# Antibody Fv design against DnaJ homolog subfamily B member 9

Target, DnaJ homolog subfamily B member 9: PHTTSPLLSRKDFYKILGVAPESNEDEIKKAYRKMALKFHPDKNSDADAEDKFKEIAEAYEILTDPKKRSIYDQFGEEGEK

Starting Fv, numbered sequentially along each chain: VH: EVQLVQSGAEVKKPGASVKVSCKASGYRFIFYYIYWVRQAPGQGLEWIGEIYPFDAKTNFNEKFKSRATLTVDTSTSTAYLELSSLRSEDTAVYYCARGPRGGYWGQGTLVTVSS VL: DIQMTQSPSSLSASVGDRVTITCKASQNVDKYLAWFQQKPGKAPKGLIYSASNLHSGVPSRFSGSGSGTDFTLTISSLQPEDFATYYCQQSYSNSITFGQGTKVEIK

The predicted pose of the binder on its target:
Amino acid sequence: PHTTSPLLSRKDFYKILGVAPESNEDEIKKAYRKMALKFHPDKNSDADAEDKFKEIAEAYEILTDPKKRSIYDQFGEEGEK
Amino acid sequence: EVQLVQSGAEVKKPGASVKVSCKASGYRFIFYYIYWVRQAPGQGLEWIGEIYPFDAKTNFNEKFKSRATLTVDTSTSTAYLELSSLRSEDTAVYYCARGPRGGYWGQGTLVTVSS
Amino acid sequence: DIQMTQSPSSLSASVGDRVTITCKASQNVDKYLAWFQQKPGKAPKGLIYSASNLHSGVPSRFSGSGSGTDFTLTISSLQPEDFATYYCQQSYSNSITFGQGTKVEIK
């Protein structure tokens, strides 16, 4: 399989959620819940919690919308624009 | 802009129930906890409980756990507080807020319980 | 429940004064502490979260400090719009609690 350099050089939503690129929507939802329990700024007072959580939420939004996920897998984060 | 808009004032008799709504806009509703807080006339703030709209999981102040129900409708981005077996001491302004950091609050809903 | 005790319960001050309000927790709350301002007839407004972080749009004359059990809200130069009641809140435990409030009045 080929990888494009933009996908590897920016945000990796699969790594952010701790899931494989072939993960289904249920696996992505479960991973989000686990990460949210750990890093949600409402439950975590660390200075970087809000920034980490925003990345986690963005990853969830992109990877659980079939259209957005398809674009992301093809073009990386910048293709979302 | 983030907004939380609550339902209007209610007058209830002892023993009744009340259901207050909190409609959220301007942000992704499922990702942020909704807090419920009340304030009796001339008194301080009292936390009732919270709900996480993503999975509808709740935590409650033990004082309210047997009488309070928190729900969400993600299709309308609306959270609800229902308080049953009302007494006169439940007279208060009820607020919803987005999480404990307190950046965004509803305008408040006055619930008056009198015979 | 973790009890939050504010001092003083009320104070009178003049425009330009430095105002200090303290909040003491009955148990360690790390930095899970927020400060709110409330004016009569209005919802509370968040000022400080995580003990020391200002919310967006809050004037820099407000600052928060502390961790563990002892926390302070400081207004470096009181303005006419700062006359209000101030509350602290802990969110360390699963049961959120507020301080009893500190009313800041014009002298």
């Amino acid at each position: 399989p080929h990888t494009t350099s933009p996908l590897l050089s920016r945000k990796d939503f699969y790594k952010i959620l701790g899931v494989a690129p072939e993960s289904n929507e249920d696996e992505i939802k479960k991973a989000y819940r686990k990460m949210a329990l750990k890093f949600h700024p409402d439950k975590n007072s660390d200075a970087d919690a809000e920034d980490k959580f925003k990345e986690i939420a963005e990853a969830y939004e992109i990877l659980t919308d079939p259209k957005k996920r398809s674009i992301y897998d093809q073009f990386g984060e910048e293709g979302e624009k | 802009e983030v907004q939380l808009v609550q339902s209007g004032a209610e007058v209830k008799k002892p023993g009744a129930s009340v259901k207050v709504s909190c409609k959220a806009s301007g942000y992704r509703f499922i990702f942020y906890y909704i807090y419920w807080v009340r304030q009796a006339p001339g008194q301080g703030l009292e936390w009732i409980g919270e709900i996480y709209p993503f999975d509808a999981k709740t935590n409650f102040n033990e004082k309210f756990k047997s009488r309070a129900t928190l729900t969400v409708d993600t299709s309308t981005s609306t959270a609800y507080l229902e308080l049953s077996s009302l007494r006169s001491e439940d007279t208060a302004v009820y607020y919803c807020a987005r999480g404990p950091r307190g950046g965004y609050w509803g305008q408040g809903t006055l619930v008056t319980v009198s015979s | 429940d973790i009890q939050m005790t504010q001092s003083p319960s009320s104070l009178s001050a003049s425009v330009g004064d430095r105002v200090t309000i303290t909040c003491k927790a009955s148990q360690n709350v790390d930095k899970y502490l927020a400060w709110f301002q409330q004016k009569p007839g209005k919802a509370p407004k968040g000022l400080i979260y995580s003990a020391s972080n200002l919310h967006s749009g809050v004037p820099s004359r407000f600052s928060g400090s502390g961790s563990g059990t002892d926390f302070t809200l400081t207004i470096s130069s009181l303005q006419p719009e700062d006359f209000a009641t101030y509350y602290c809140q802990q969110s360390y435990s699963n049961s959120i609690t507020f301080g009893q409030g500190t009313k800041v009045e014009i002298k």

All structures and binding outcomes here were computed by a prediction model, not measured.

## The heavy loops against the target's helices and H40–K43

Heavy I30->V with heavy G99->L ranked level with the starting design, which remained the incumbent. The shorter valine gave up a glancing contact with target Y60, and leucine, like glycine before it, only grazed target D42. Elsewhere, heavy Y35 gained a hydrogen bond to target D42 and light Y32 lost one to the backbone of target K43, shifts that may have cancelled out.

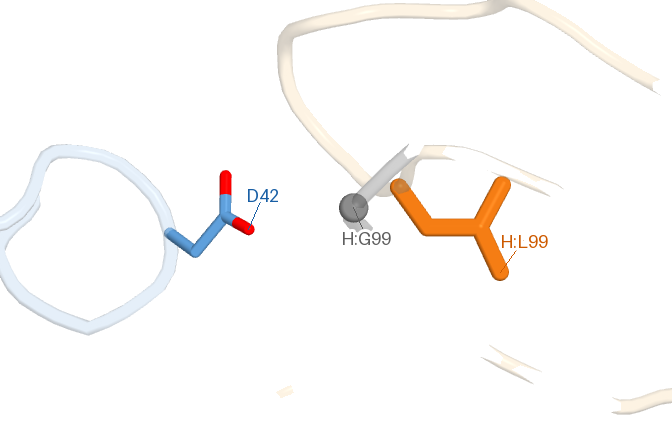
Heavy G99->L beside target D42, with the old side chain in gray, the new one in orange and the target in blue. These views use one predicted model apiece and draw its polar contacts as dashes; only those that persist from model to model count as bonds in the text.

Heavy F31->I with heavy F54->L was predicted to impair binding severely. Heavy F31, in CDR-H1, had rested against target Y32, F53, A57, Y60 and E61, while heavy F54, in CDR-H2, covered target K29, Y32 and Y60. The variant could not be placed reliably. This aromatic patch may need broad rings more than hydrophobicity alone, though neither change was tested separately.

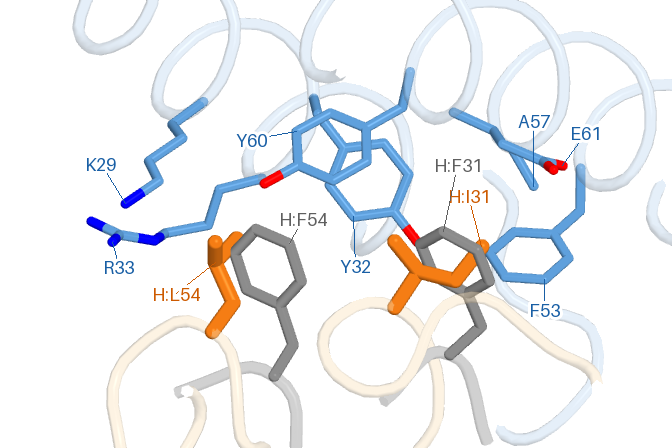
Heavy F31->I and F54->L with target K29, Y32, R33, F53, A57, Y60 and E61.

Heavy I30->V with heavy Y33->F underperformed in silico. Valine again lost the slight contact with target Y60, while phenylalanine kept the tyrosine's packing against target H40, D42 and K43. Since I30->V had appeared in a neutral variant, the missing hydroxyl beside this polar loop was the likelier cause, although no lost hydrogen bond was seen.

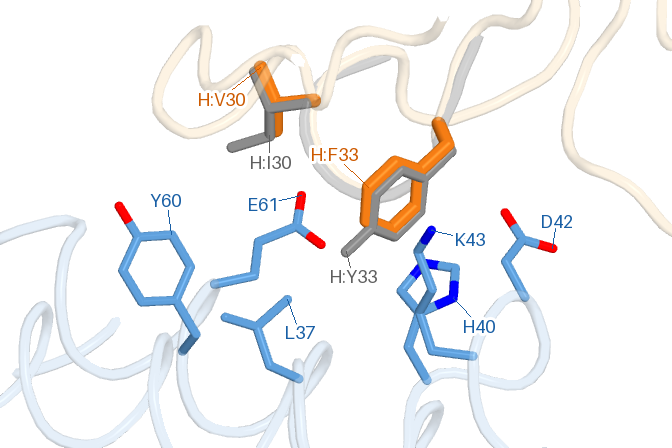
Heavy Y33->F and I30->V with target L37, H40, D42, K43, Y60 and E61.

Pairing heavy Y33->Q with heavy D55->L gave a variant that ranked far lower. It had no dependable modelled pose. Glutamine removed the ring lying against target H40, D42 and K43, and leucine removed a negative charge at the edge of target R33. Either loss could have contributed.

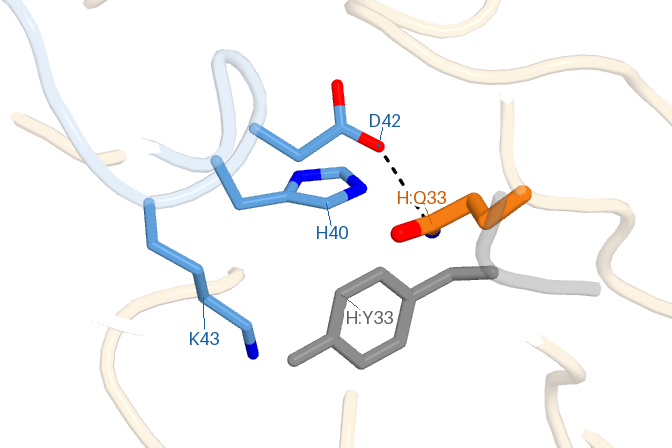
Heavy Y33->Q with target H40, D42 and K43.

Heavy F31->P with heavy R101->K was predicted to diminish binding greatly. This complex also could not be modelled with confidence. Proline lacks an aromatic ring and constrains the backbone, which at heavy F31 had hydrogen-bonded to target H40. In CDR-H3, lysine kept the positive charge but may not have reproduced the arginine's packing against target P41 or its salt bridge to target E50.

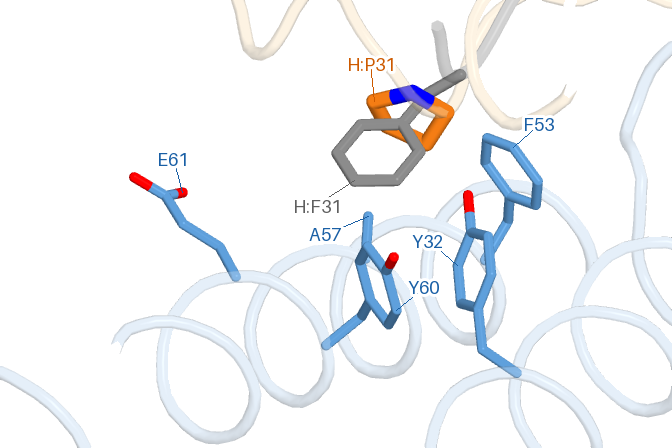
Heavy F31->P with target Y32, F53, A57, Y60 and E61.

## CDR-H2 and CDR-H1 along the helical face

Heavy K57->A outperformed the incumbent in silico and replaced it. The CDR-H2 lysine had made no lasting target contact, and alanine just brushed target R33. So small a contact explained little; removing a positive charge near that arginine plausibly eased repulsion.

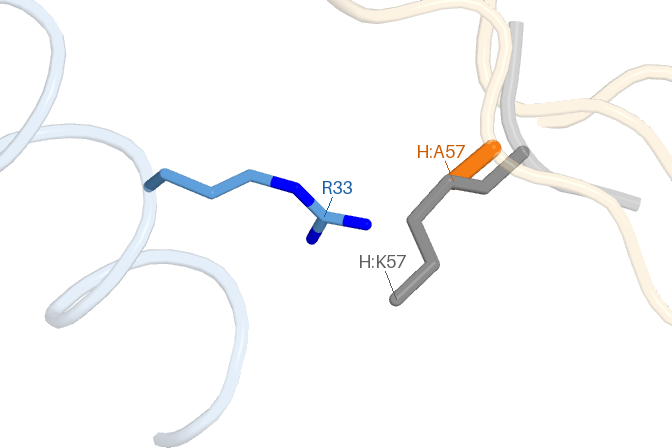
Heavy K57->A beside target R33.

Heavy F31->Y ranked far below the new incumbent. Tyrosine kept the packing against target Y32 and Y60 and the backbone hydrogen bond to target H40. It added a hydrogen bond to target E61 but no longer packed against target F53, A57 or E61. The hydroxyl apparently shifted the ring out of a snug, largely nonpolar site, at a cost the new bond did not repay.

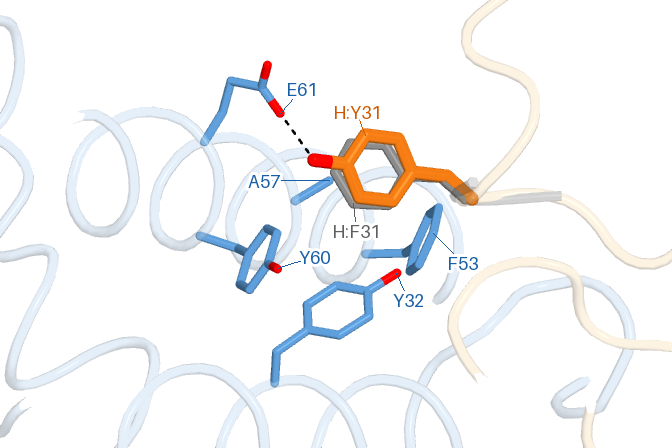
Heavy F31->Y with target Y32, F53, A57, Y60 and E61.

Heavy I30->A with heavy Y35->N underperformed by a wide margin in silico. These CDR-H1 residues had lightly touched target Y60 and K43, respectively, and neither replacement held a contact. Such small losses did not explain the large drop. The bulkier side chains may have supported the loop's shape.

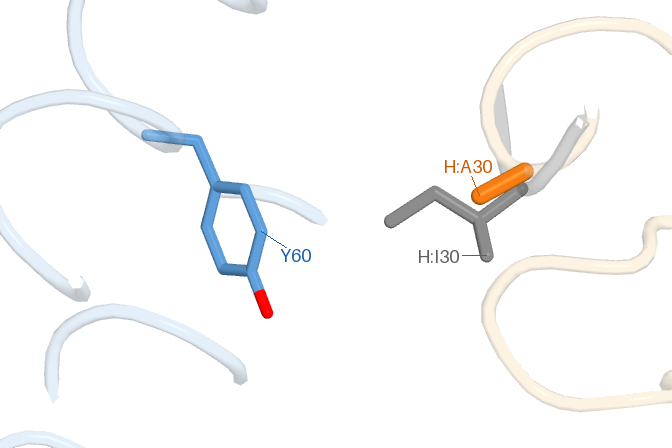
Heavy I30->A beside target Y60.

## The rim at target E61 and the P41–S45 loop

Heavy R28->T with light Y32->D was predicted to improve binding, and both changes were carried forward. In CDR-H1, a threonine hydrogen bond to target E61 replaced the arginine's packing and salt bridge. In CDR-L1, tyrosine had lain along target K43, N44 and S45 and bonded to the S45 backbone, whereas aspartate made only a hydrogen bond to S45. Heavy R101 also stopped packing against target P41. The sparser contacts did not account for the gain, although an acid might suit the surroundings of target K43.

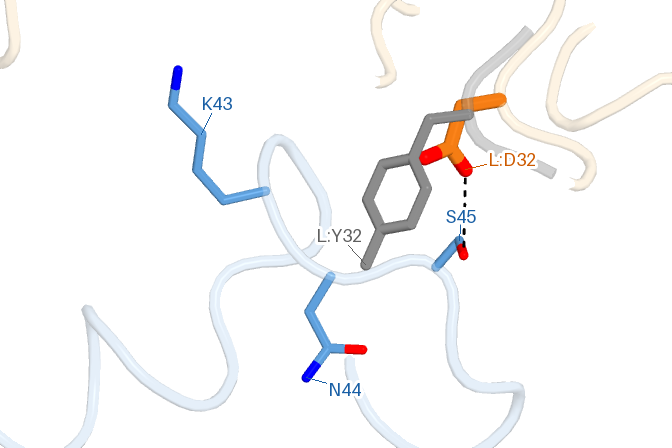
Light Y32->D with target K43, N44 and S45.

With heavy G99->N and light S93->N, the next variant ranked higher and became the incumbent. The CDR-H3 asparagine only skimmed target D42, as glycine had, and light position 93 in CDR-L3 still made no stable contact. The differences lay nearby: heavy Y35 now packed against and hydrogen-bonded to target D42, and light N94 bonded to target K43, while heavy R101 lost its salt bridge to target E50. One or both changes may have helped these neighbours settle around the target loop.

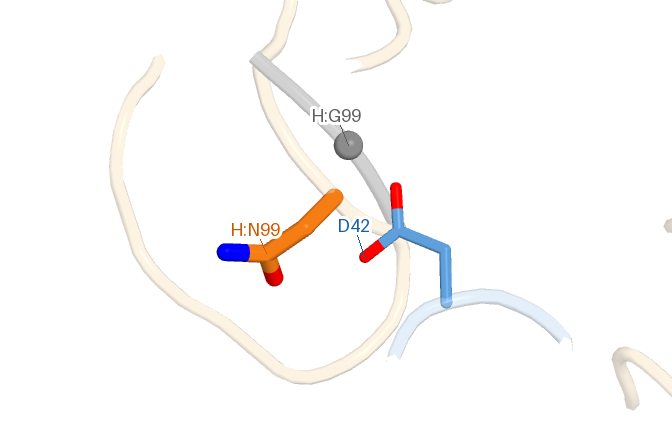
Heavy G99->N beside target D42.

Heavy R101->E with light S50->Y was predicted to impair binding sharply. The arginine had hydrogen-bonded to the backbone of target P41, and glutamate made no persistent contact. The CDR-L2 tyrosine reached target S45, which serine had not. Losing a hydrogen-bond donor and placing an acid near target D42 and E50 was a plausible cause, but the tyrosine could not be ruled out.

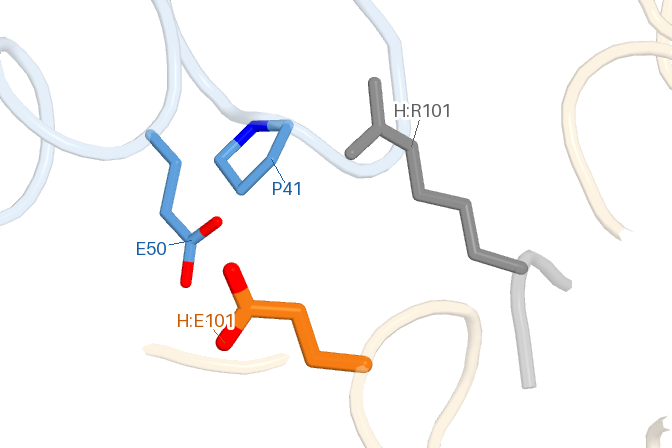
Heavy R101->E with target P41 and E50, with the old binder laid onto the new pose.

## The interface around target Y32, K43 and F53

Heavy Y52->F ranked far lower than the incumbent. This CDR-H2 tyrosine had hydrogen-bonded to target Y32 and leaned on target R33 and H40; phenylalanine retained only the H40 contact. Because only a hydroxyl was removed, that group probably both supplied a valuable bond and held the ring in position.

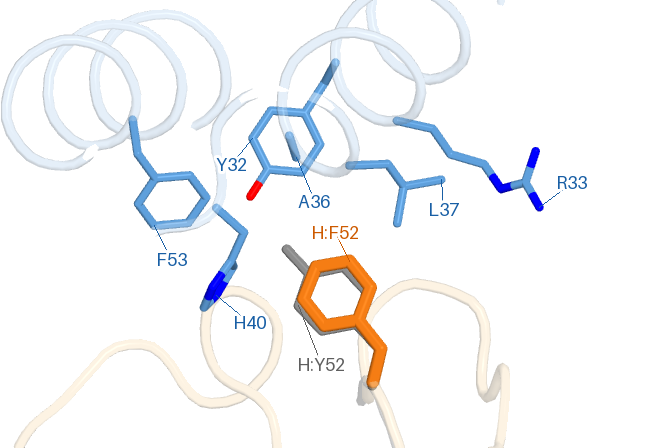
Heavy Y52->F with target Y32, R33, A36, L37, H40 and F53.

Light S95->T left predicted binding essentially unchanged and was not kept. Neither side chain at this CDR-L3 position engaged the target steadily, so the added methyl group presumably had little to affect.

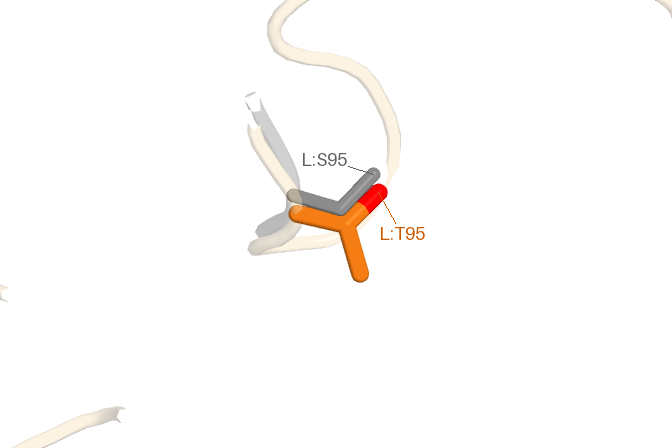
Light S95->T, with no target residue close enough to be drawn.

Light N94->H performed on a par with the incumbent in silico, and asparagine stayed. Its hydrogen bond to target K43 gave way to a faint histidine contact, which suggested that this bond was not essential.

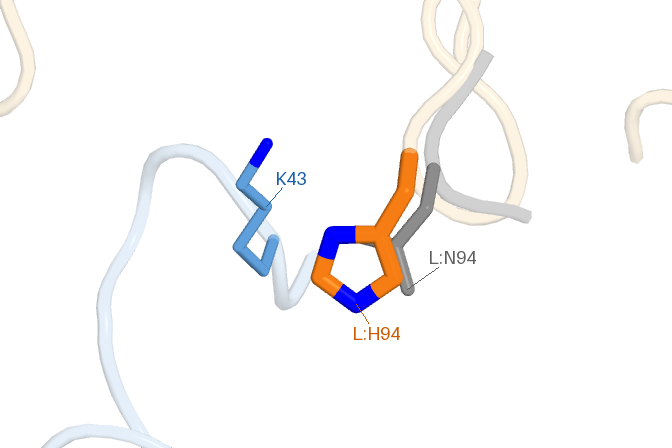
Light N94->H beside target K43.

Heavy N99->R with light N94->R was predicted to diminish binding steeply. The heavy arginine turned a marginal contact with target D42 into packing and a hydrogen bond to its backbone, while the light arginine lost the bond to target K43. Histidine had lost that bond without evident cost, so added bulk or positive charge near target K43 seemed the better explanation.

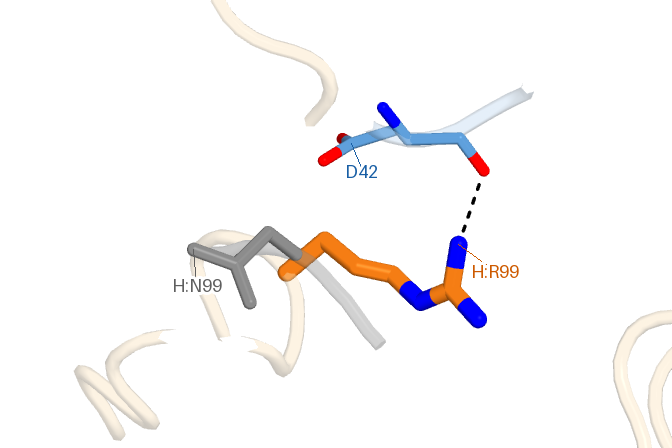
Heavy N99->R beside target D42.

Heavy Y32->E underperformed badly in silico. The CDR-H1 tyrosine had packed against target F53, whereas glutamate lost that contact and brought a negative charge close to target D42. Heavy R101 regained its packing against target P41, but the missing ring and likely repulsion appeared to outweigh it.

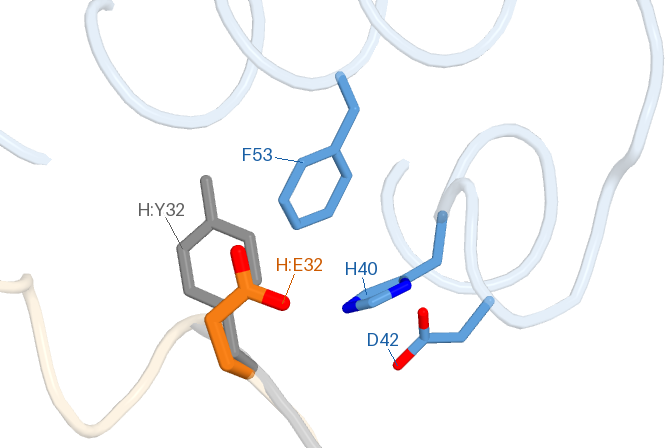
Heavy Y32->E with target H40, D42 and F53.

## The whole interface

The best design carried heavy R28->T, K57->A and G99->N with light Y32->D and S93->N. It ranked far higher than the start, and its interface was predicted with moderate confidence.

Final Fv: VH: EVQLVQSGAEVKKPGASVKVSCKASGYTFIFYYIYWVRQAPGQGLEWIGEIYPFDAATNFNEKFKSRATLTVDTSTSTAYLELSSLRSEDTAVYYCARNPRGGYWGQGTLVTVSS VL: DIQMTQSPSSLSASVGDRVTITCKASQNVDKDLAWFQQKPGKAPKGLIYSASNLHSGVPSRFSGSGSGTDFTLTISSLQPEDFATYYCQQSYNNSITFGQGTKVEIK

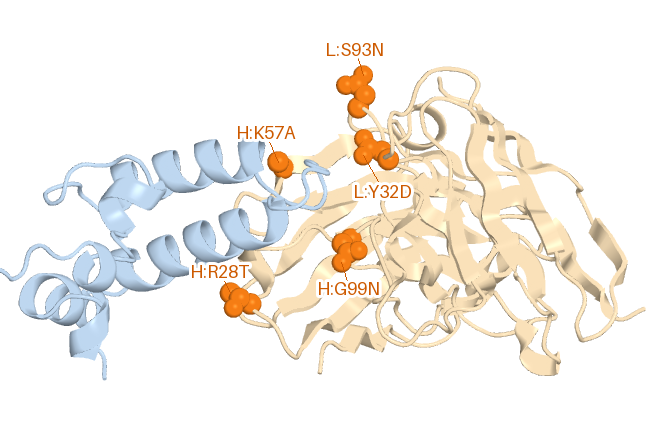
The final complex, with the target in pale blue, the binder in pale orange and side chains that differ from the start as orange spheres.

Against the target's helices, the predictions favored aromatic side chains: phenylalanine at heavy 31 among target Y32, F53, A57 and Y60, tyrosine at heavy 32 against target F53, and tyrosine at heavy 52 bonding to target Y32. Heavy F54 covered the same face, though it was never changed alone. Near target R33, they favored alanine over lysine at heavy 57, with heavy D55 supplying a salt bridge.

Around the target's H40–K43 loop, the favored design offered rings and hydrogen-bond donors through heavy Y33, Y35 and R101, with heavy P100 against target D42 and heavy E50 paired with target K43. Small polar residues at heavy 28 and 99 and light 32 and 93 were supported only by paired changes, while light 94 and 95 tolerated modest substitutions.

The predictions argued against adding a hydroxyl at heavy 31, removing one at heavy 52, or putting an acid at heavy 32 beside target D42. Paired changes also cautioned against replacing heavy Y33, Y35 or R101, and against crowding arginines around the target loop.